# Designing a nanobody against a DUF3168 domain-containing protein

The target was a DUF3168 domain-containing protein from the Rhizobium/Agrobacterium group.

Target sequence: MEEAVTAFLLADAKLSSLISSRVHWGRLPQTETRPYLILTLASATVDMAQSGRTGWAQSRLQLDGYAESASASKAISMAAFEVLEKARHRQAGVKIHSAIIDTIRDYLPVSTAGAALLYRNSIDLFIWHSR

Starting nanobody, numbered sequentially along the chain: QVQLQESGGGLVQAGGSLRLSCAASRSLDSLRAANWYRQPPGMQRELVATIFSDGDTLYADSVKGRFTISRDRARNTVYLQMNSLKPEDTGVYYCNAILRSPRSGSNDEYWGQGTQVTVSS

Folding the sequences together gives this model.
Amino acid sequence: MEEAVTAFLLADAKLSSLISSRVHWGRLPQTETRPYLILTLASATVDMAQSGRTGWAQSRLQLDGYAESASASKAISMAAFEVLEKARHRQAGVKIHSAIIDTIRDYLPVSTAGAALLYRNSIDLFIWHSR
Amino acid sequence: QVQLQESGGGLVQAGGSLRLSCAASRSLDSLRAANWYRQPPGMQRELVATIFSDGDTLYADSVKGRFTISRDRARNTVYLQMNSLKPEDTGVYYCNAILRSPRSGSNDEYWGQGTQVTVSS
Repeated sequence: MEEAVTAFLLADAKLSSLISSRVHWGRLPQTETRPYLILTLASATVDMAQSGRTGWAQSRLQLDGYAESASASKAISMAAFEVLEKARHRQAGVKIHSAIIDTIRDYLPVSTAGAALLYRNSIDLFIWHSR
Repeated sequence: QVQLQESGGGLVQAGGSLRLSCAASRSLDSLRAANWYRQPPGMQRELVATIFSDGDTLYADSVKGRFTISRDRARNTVYLQMNSLKPEDTGVYYCNAILRSPRSGSNDEYWGQGTQVTVSS
């Protein structure tokens, strides 16, 4: 599922215009250029890892847009959600049926040494997907 | 806040039928999706069926063609019709609803307490 989500996101022109290819799972490797997107798969992952399973699953996916303004951070996470909401065909052997927002959160910006404040907008979503 | 209450579970012989009901304490007019999950003995909870706000449905392959999810707007109830039941359908069945929040861009998730289904051979 992660490979399909990455492929959908990297293929989108609007999202690419905001963050280029700066899409990462779990943690930011060393230093990354701002702005960027971090993805986290929160639940249902064990069920999808079983060999020979058929059908579809629901997962909880967190999208974190990071940028140097609150509005830019939200634009990134919203653009990523829109990509997944509109996905209509298979990527990496996975089809996305639906994506529905659970919650949206804006975090207080944090100081980083020698750099501008970093803003984070987080979207938690439900995603229904098949093999 | 919405409360969900499942009913209709019980003991049934293989090949039999049951209809599960999930009654909501408030209107489901803002429903985005409703789900039925099940947890078989000693296994993790798995998604069985989904009905979306537009009436579209999605089923696990193991139940496709045997189970039907439906909604009664007047009764604020979601149903799971289970036909041709098999021993492997045994488990606790949970109702879940995702409702649009009055605030834009957000939804609220609610869970029922579960109802036991036991299919004997």

All structures and outcomes below are computational predictions, untested by experiment.

## Round 1: E109I

The swap E109I, in the nanobody's CDR3, ranked better than the starting design and was carried forward. The glutamate had formed a salt bridge with target R60 and rested against target F126. Isoleucine gave up the salt bridge, kept the F126 contact and also lay against target D102. A branched hydrocarbon probably suited the aromatic ring better, and it removed a negative charge from the vicinity of an aspartate.

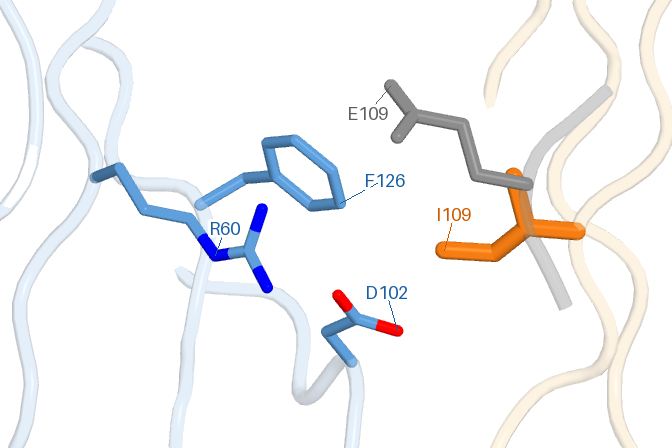
E109I beside target R60, D102 and F126, with the old side chain in gray, the new one in orange and target residues in blue. Each close-up shows one of several predicted models, with close polar atoms joined by dashes; the text counts only contacts that most of the models share.

## Round 2: S101R/G105P/S106A

The CDR3 swaps S101R/G105P/S106A together outperformed the best design so far in silico, and all three were kept. Glycine 105 had only grazed target I101 and I104, whereas proline settled against I104 and the helix residue M78. Its ring offers nonpolar surface and restricts the backbone, either of which could have helped. Binder position 101 had no persistent target contact before or after, and position 106 stayed peripheral. This round alone could not apportion the credit.

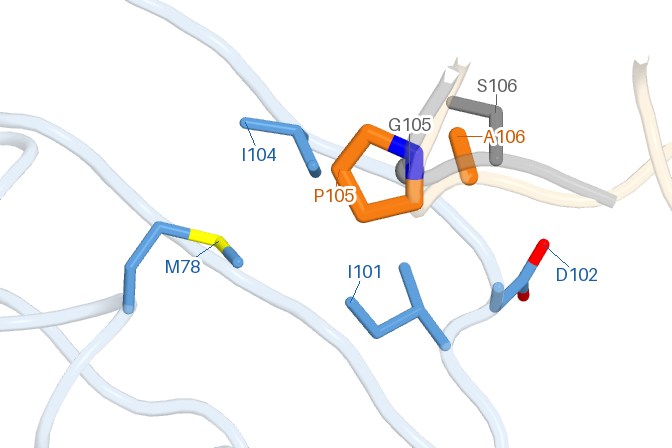
G105P and S106A with target M78, I101, D102 and I104.

## Round 3: I109K

I109K was computed to be strongly unfavorable, and isoleucine stayed. The variant could not be placed reliably on the target, so its contacts were unknown. Lysine plausibly covered target F126 less well and brought a positive charge close to target R60, which the nearby D102 may not have offset.

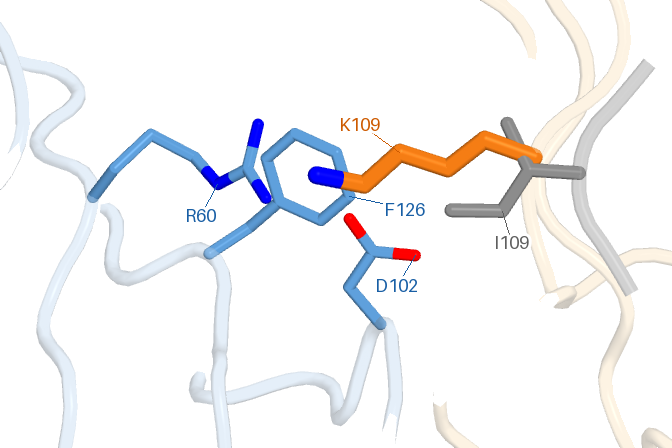
I109K laid onto the earlier design's pose, with target R60, D102 and F126.

## Round 4: F52S

F52S, in CDR2, ranked far worse than the best design so far and was discarded. Phenylalanine had lain across the target's strand residues H97, S98 and W128; with serine, no dependable binding mode emerged. A small hydroxyl side chain probably could not replace a broad ring against the histidine and tryptophan.

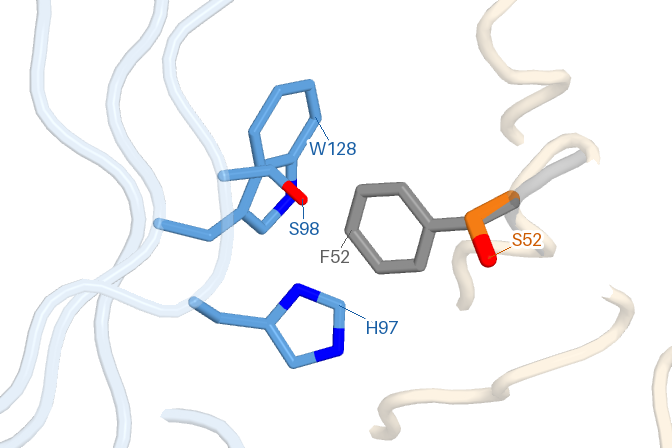
F52S laid onto the earlier design's pose, with target H97, S98 and W128.

## Round 5: I109R

I109R underperformed by a wide margin in silico and was dropped. Isoleucine's contacts with target D102 and F126 gave way to an uncertain pose. Arginine can in principle pair with aspartate or stack on a ring, yet it fared like lysine. This supported the inference that a long, positive side chain was ill suited near target R60.

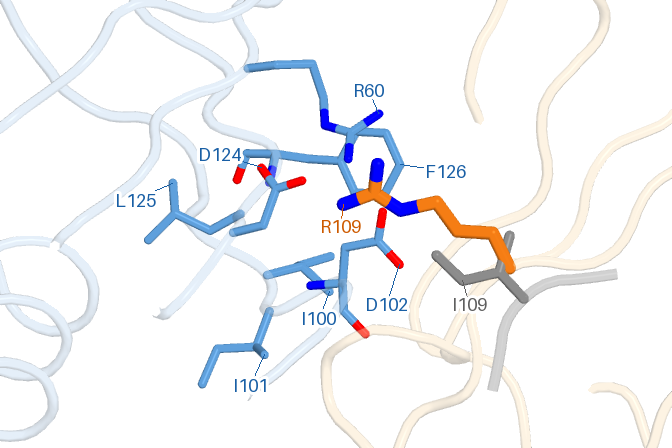
I109R laid onto the earlier design's pose, with target residues including R60, D102 and F126.

## Round 6: F52Q

F52Q also ranked far worse, so phenylalanine remained. The complex was too uncertain to show whether glutamine reached target H97, S98 or W128. Since it failed despite being longer than serine, the site probably needed a flat, nonpolar face more than reach or hydrogen-bonding groups.

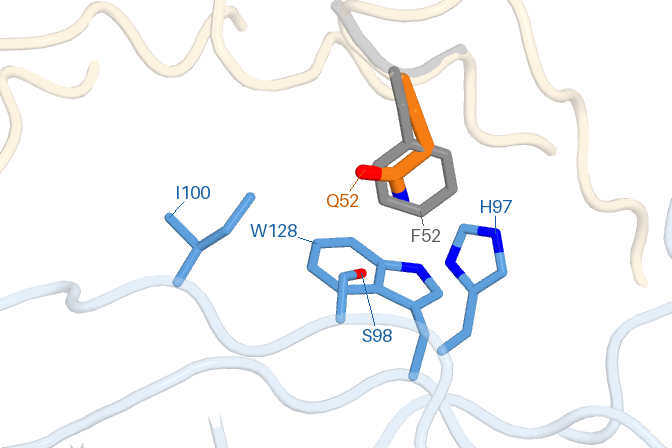
F52Q with target H97, S98, I100 and W128.

## Round 7: P105G

The reversion P105G was computed to be unfavorable, and proline was retained. Glycine lost the contacts with target M78 and I104 and merely brushed target I101. This swap isolated one part of round 2 and showed that proline contributed in its own right, presumably through nonpolar contact, a stiffer loop or both.

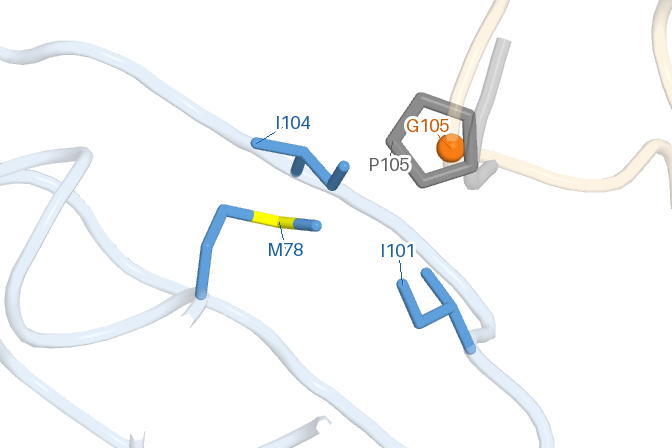
P105G with target M78, I101 and I104.

## Round 8: F52K/T57F/L58M

The CDR2 combination F52K/T57F/L58M ranked far below the best design so far and was set aside. It removed the ring that met target H97, S98 and W128, replaced a threonine that skimmed target A49 and Q50, and changed a leucine seated against target M48, Q50, W56 and W128. No trustworthy pose resulted. Losing F52 may have been enough, given the earlier single swaps, but the effects could not be separated.

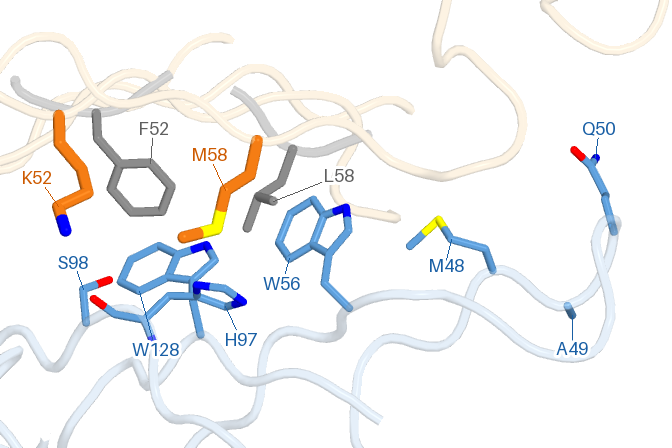
L58M and F52K with target residues including M48, W56, H97 and W128.

## Round 9: T50I

T50I, also in CDR2, was computed to be highly unfavorable and was not kept. Threonine had both touched target W128 and hydrogen-bonded to it, while the isoleucine variant had no well-defined placement. Isoleucine shares threonine's branching but is larger and lacks the hydroxyl, so a lost hydrogen bond or crowding could explain the result. Added hydrophobicity did not help here, even beside a tryptophan.

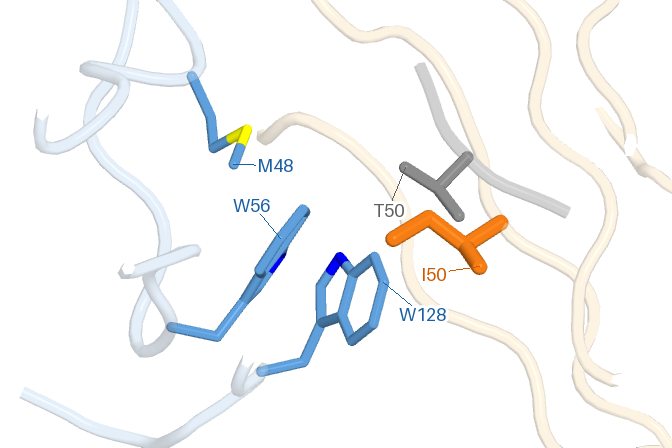
T50I with target M48, W56 and W128.

## Round 10: A106G

A106G ranked about level with the best design so far, which kept its alanine. That residue made only glancing contact with target I101 and I104, and glycine still grazed I101. The methyl group therefore seemed to contribute little.

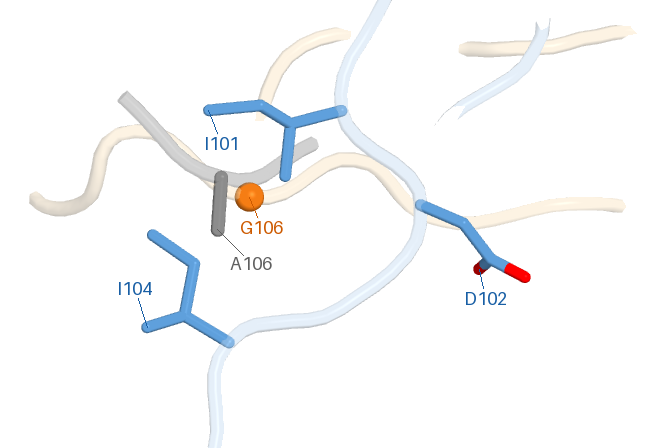
A106G with target I101, D102 and I104.

## Round 11: P105L/N107Y/I109F

P105L/N107Y/I109F greatly underperformed in silico, and none of these swaps was adopted. In the parent, P105 met target M78 and I104, N107 hydrogen-bonded to the backbone of target I101, and I109 met target D102 and F126. With all three enlarged, the nanobody's position became uncertain. The extra bulk may have kept CDR3 from lying along the target strand, although no single swap could be blamed.

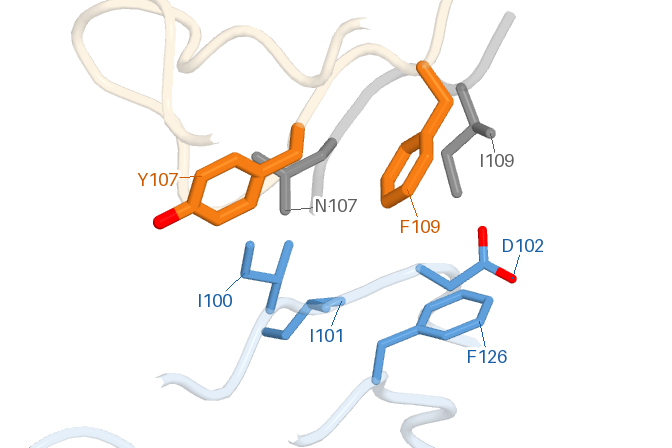
I109F and N107Y with target I100, I101, D102 and F126.

## Round 12: N107S

N107S ranked far better and became the best design so far. Like asparagine, serine hydrogen-bonded to the backbone of target I101. In addition, its own backbone now bonded to the backbones of target I101 and D102, and binder A33 in CDR1 gained contact with target W128. The shorter side chain probably let CDR3 draw close enough to pair with the strand, much as neighboring strands do in a sheet.

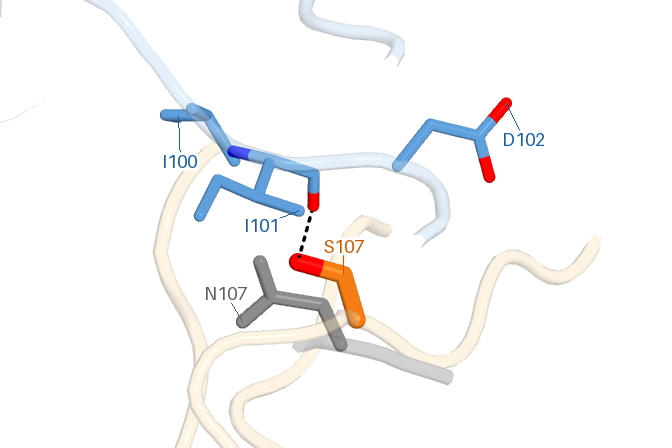
N107S with target I100, I101 and D102.

## Round 13: S107Y

S107Y was computed to be strongly unfavorable, so serine stayed. Tyrosine leaned against target I100 and kept the backbone pairing with I101, but lost the pairing with D102 and the further bond to the I101 backbone. The new nonpolar contact apparently did not compensate. Across serine, asparagine and tyrosine, a small polar side chain seemed best suited to the close approach.

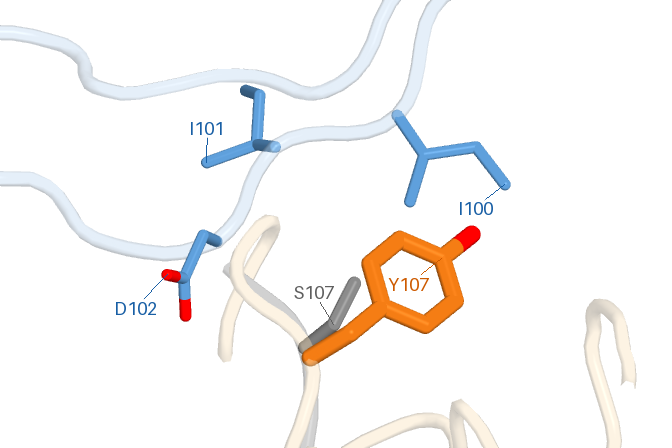
S107Y with target I100, I101 and D102.

## Round 14: I98L/P105G/I109D

The CDR3 swaps I98L/P105G/I109D ranked far worse and were discarded. Leucine 98 preserved the contact with target F126, but glycine 105 no longer held target M78, I101 or I104, and aspartate 109 made no lasting contact in place of those with D102 and F126. The pose shifted, and binder F52 picked up target I100. Losing nonpolar contacts at both 105 and 109 was a likely cause, though only P105G had been tested alone.

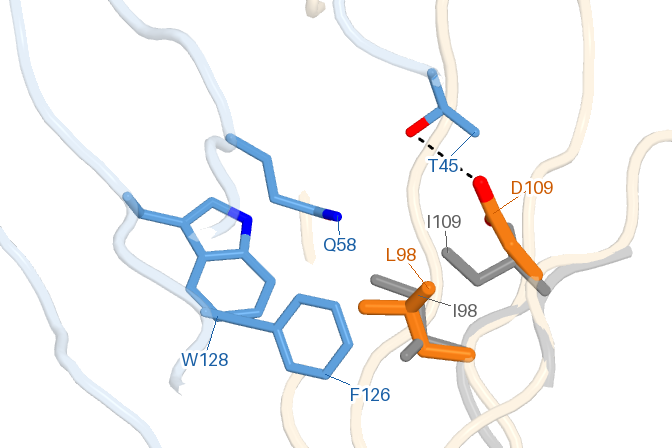
I98L and I109D, with the old binder laid onto the new pose, beside target T45, Q58, F126 and W128.

## Round 15: R32Y/T50S/F52T

R32Y/T50S/F52T underperformed heavily in silico and was not carried forward. R32, in CDR1, had rested on target I100, while T50 and F52 both engaged target W128. The variant yielded no reliable complex. Serine retained a hydroxyl at position 50, but the simultaneous loss of the F52 ring, probably damaging in itself, left the merits of T50S and R32Y unresolved.

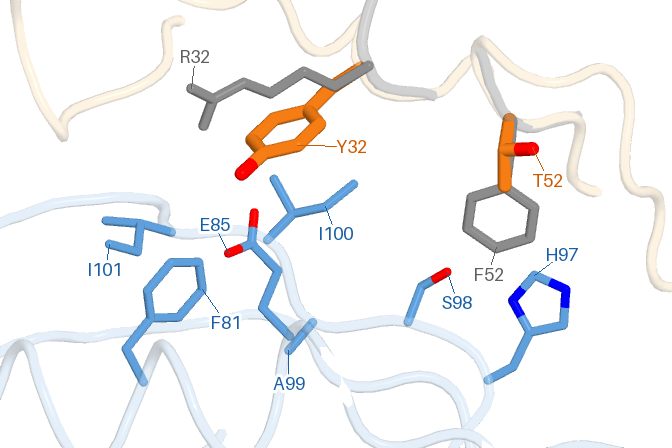
R32Y and F52T laid onto the earlier design's pose, with target residues including H97, S98 and I100.

## The best design overall

The best design came from round 12 and carried S101R/G105P/S106A/N107S/E109I, all in CDR3. It ranked far better than the starting nanobody, and its interface was predicted with moderate confidence.

Final sequence: QVQLQESGGGLVQAGGSLRLSCAASRSLDSLRAANWYRQPPGMQRELVATIFSDGDTLYADSVKGRFTISRDRARNTVYLQMNSLKPEDTGVYYCNAILRRPRSPASDIYWGQGTQVTVSS

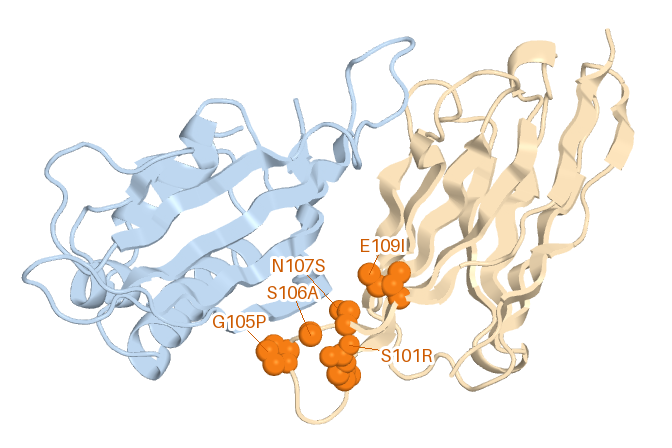
The whole final complex, with the target in pale blue, the binder in pale orange and side chains that differ from the start as orange spheres.

## What this target wants from a binder

The predictions favor a CDR3 that lies closely along the target strand at I101 and D102. That means small, polar serine at binder position 107, proline at 105 against target M78, I101 and I104, and nonpolar isoleucine at 109 against target F126. Position 106 tolerated alanine or glycine, and no benefit was established for R101.

Around target W128, they favor phenylalanine at binder position 52 and threonine, with its hydrogen bond, at 50. Binder R32, A33, L58 and I98 supplied further packing, D56 hydrogen-bonded to target H97, and framework residues Y37, L47 and D61 engaged the target around Q58, M48 and the T54–G55 loop. None of these supporting residues was varied alone, so their side-chain preferences remain open.

The predictions argue against positive charge at binder position 109, tyrosine at 107, glycine at 105, isoleucine at 50 and polar replacements for the ring at 52.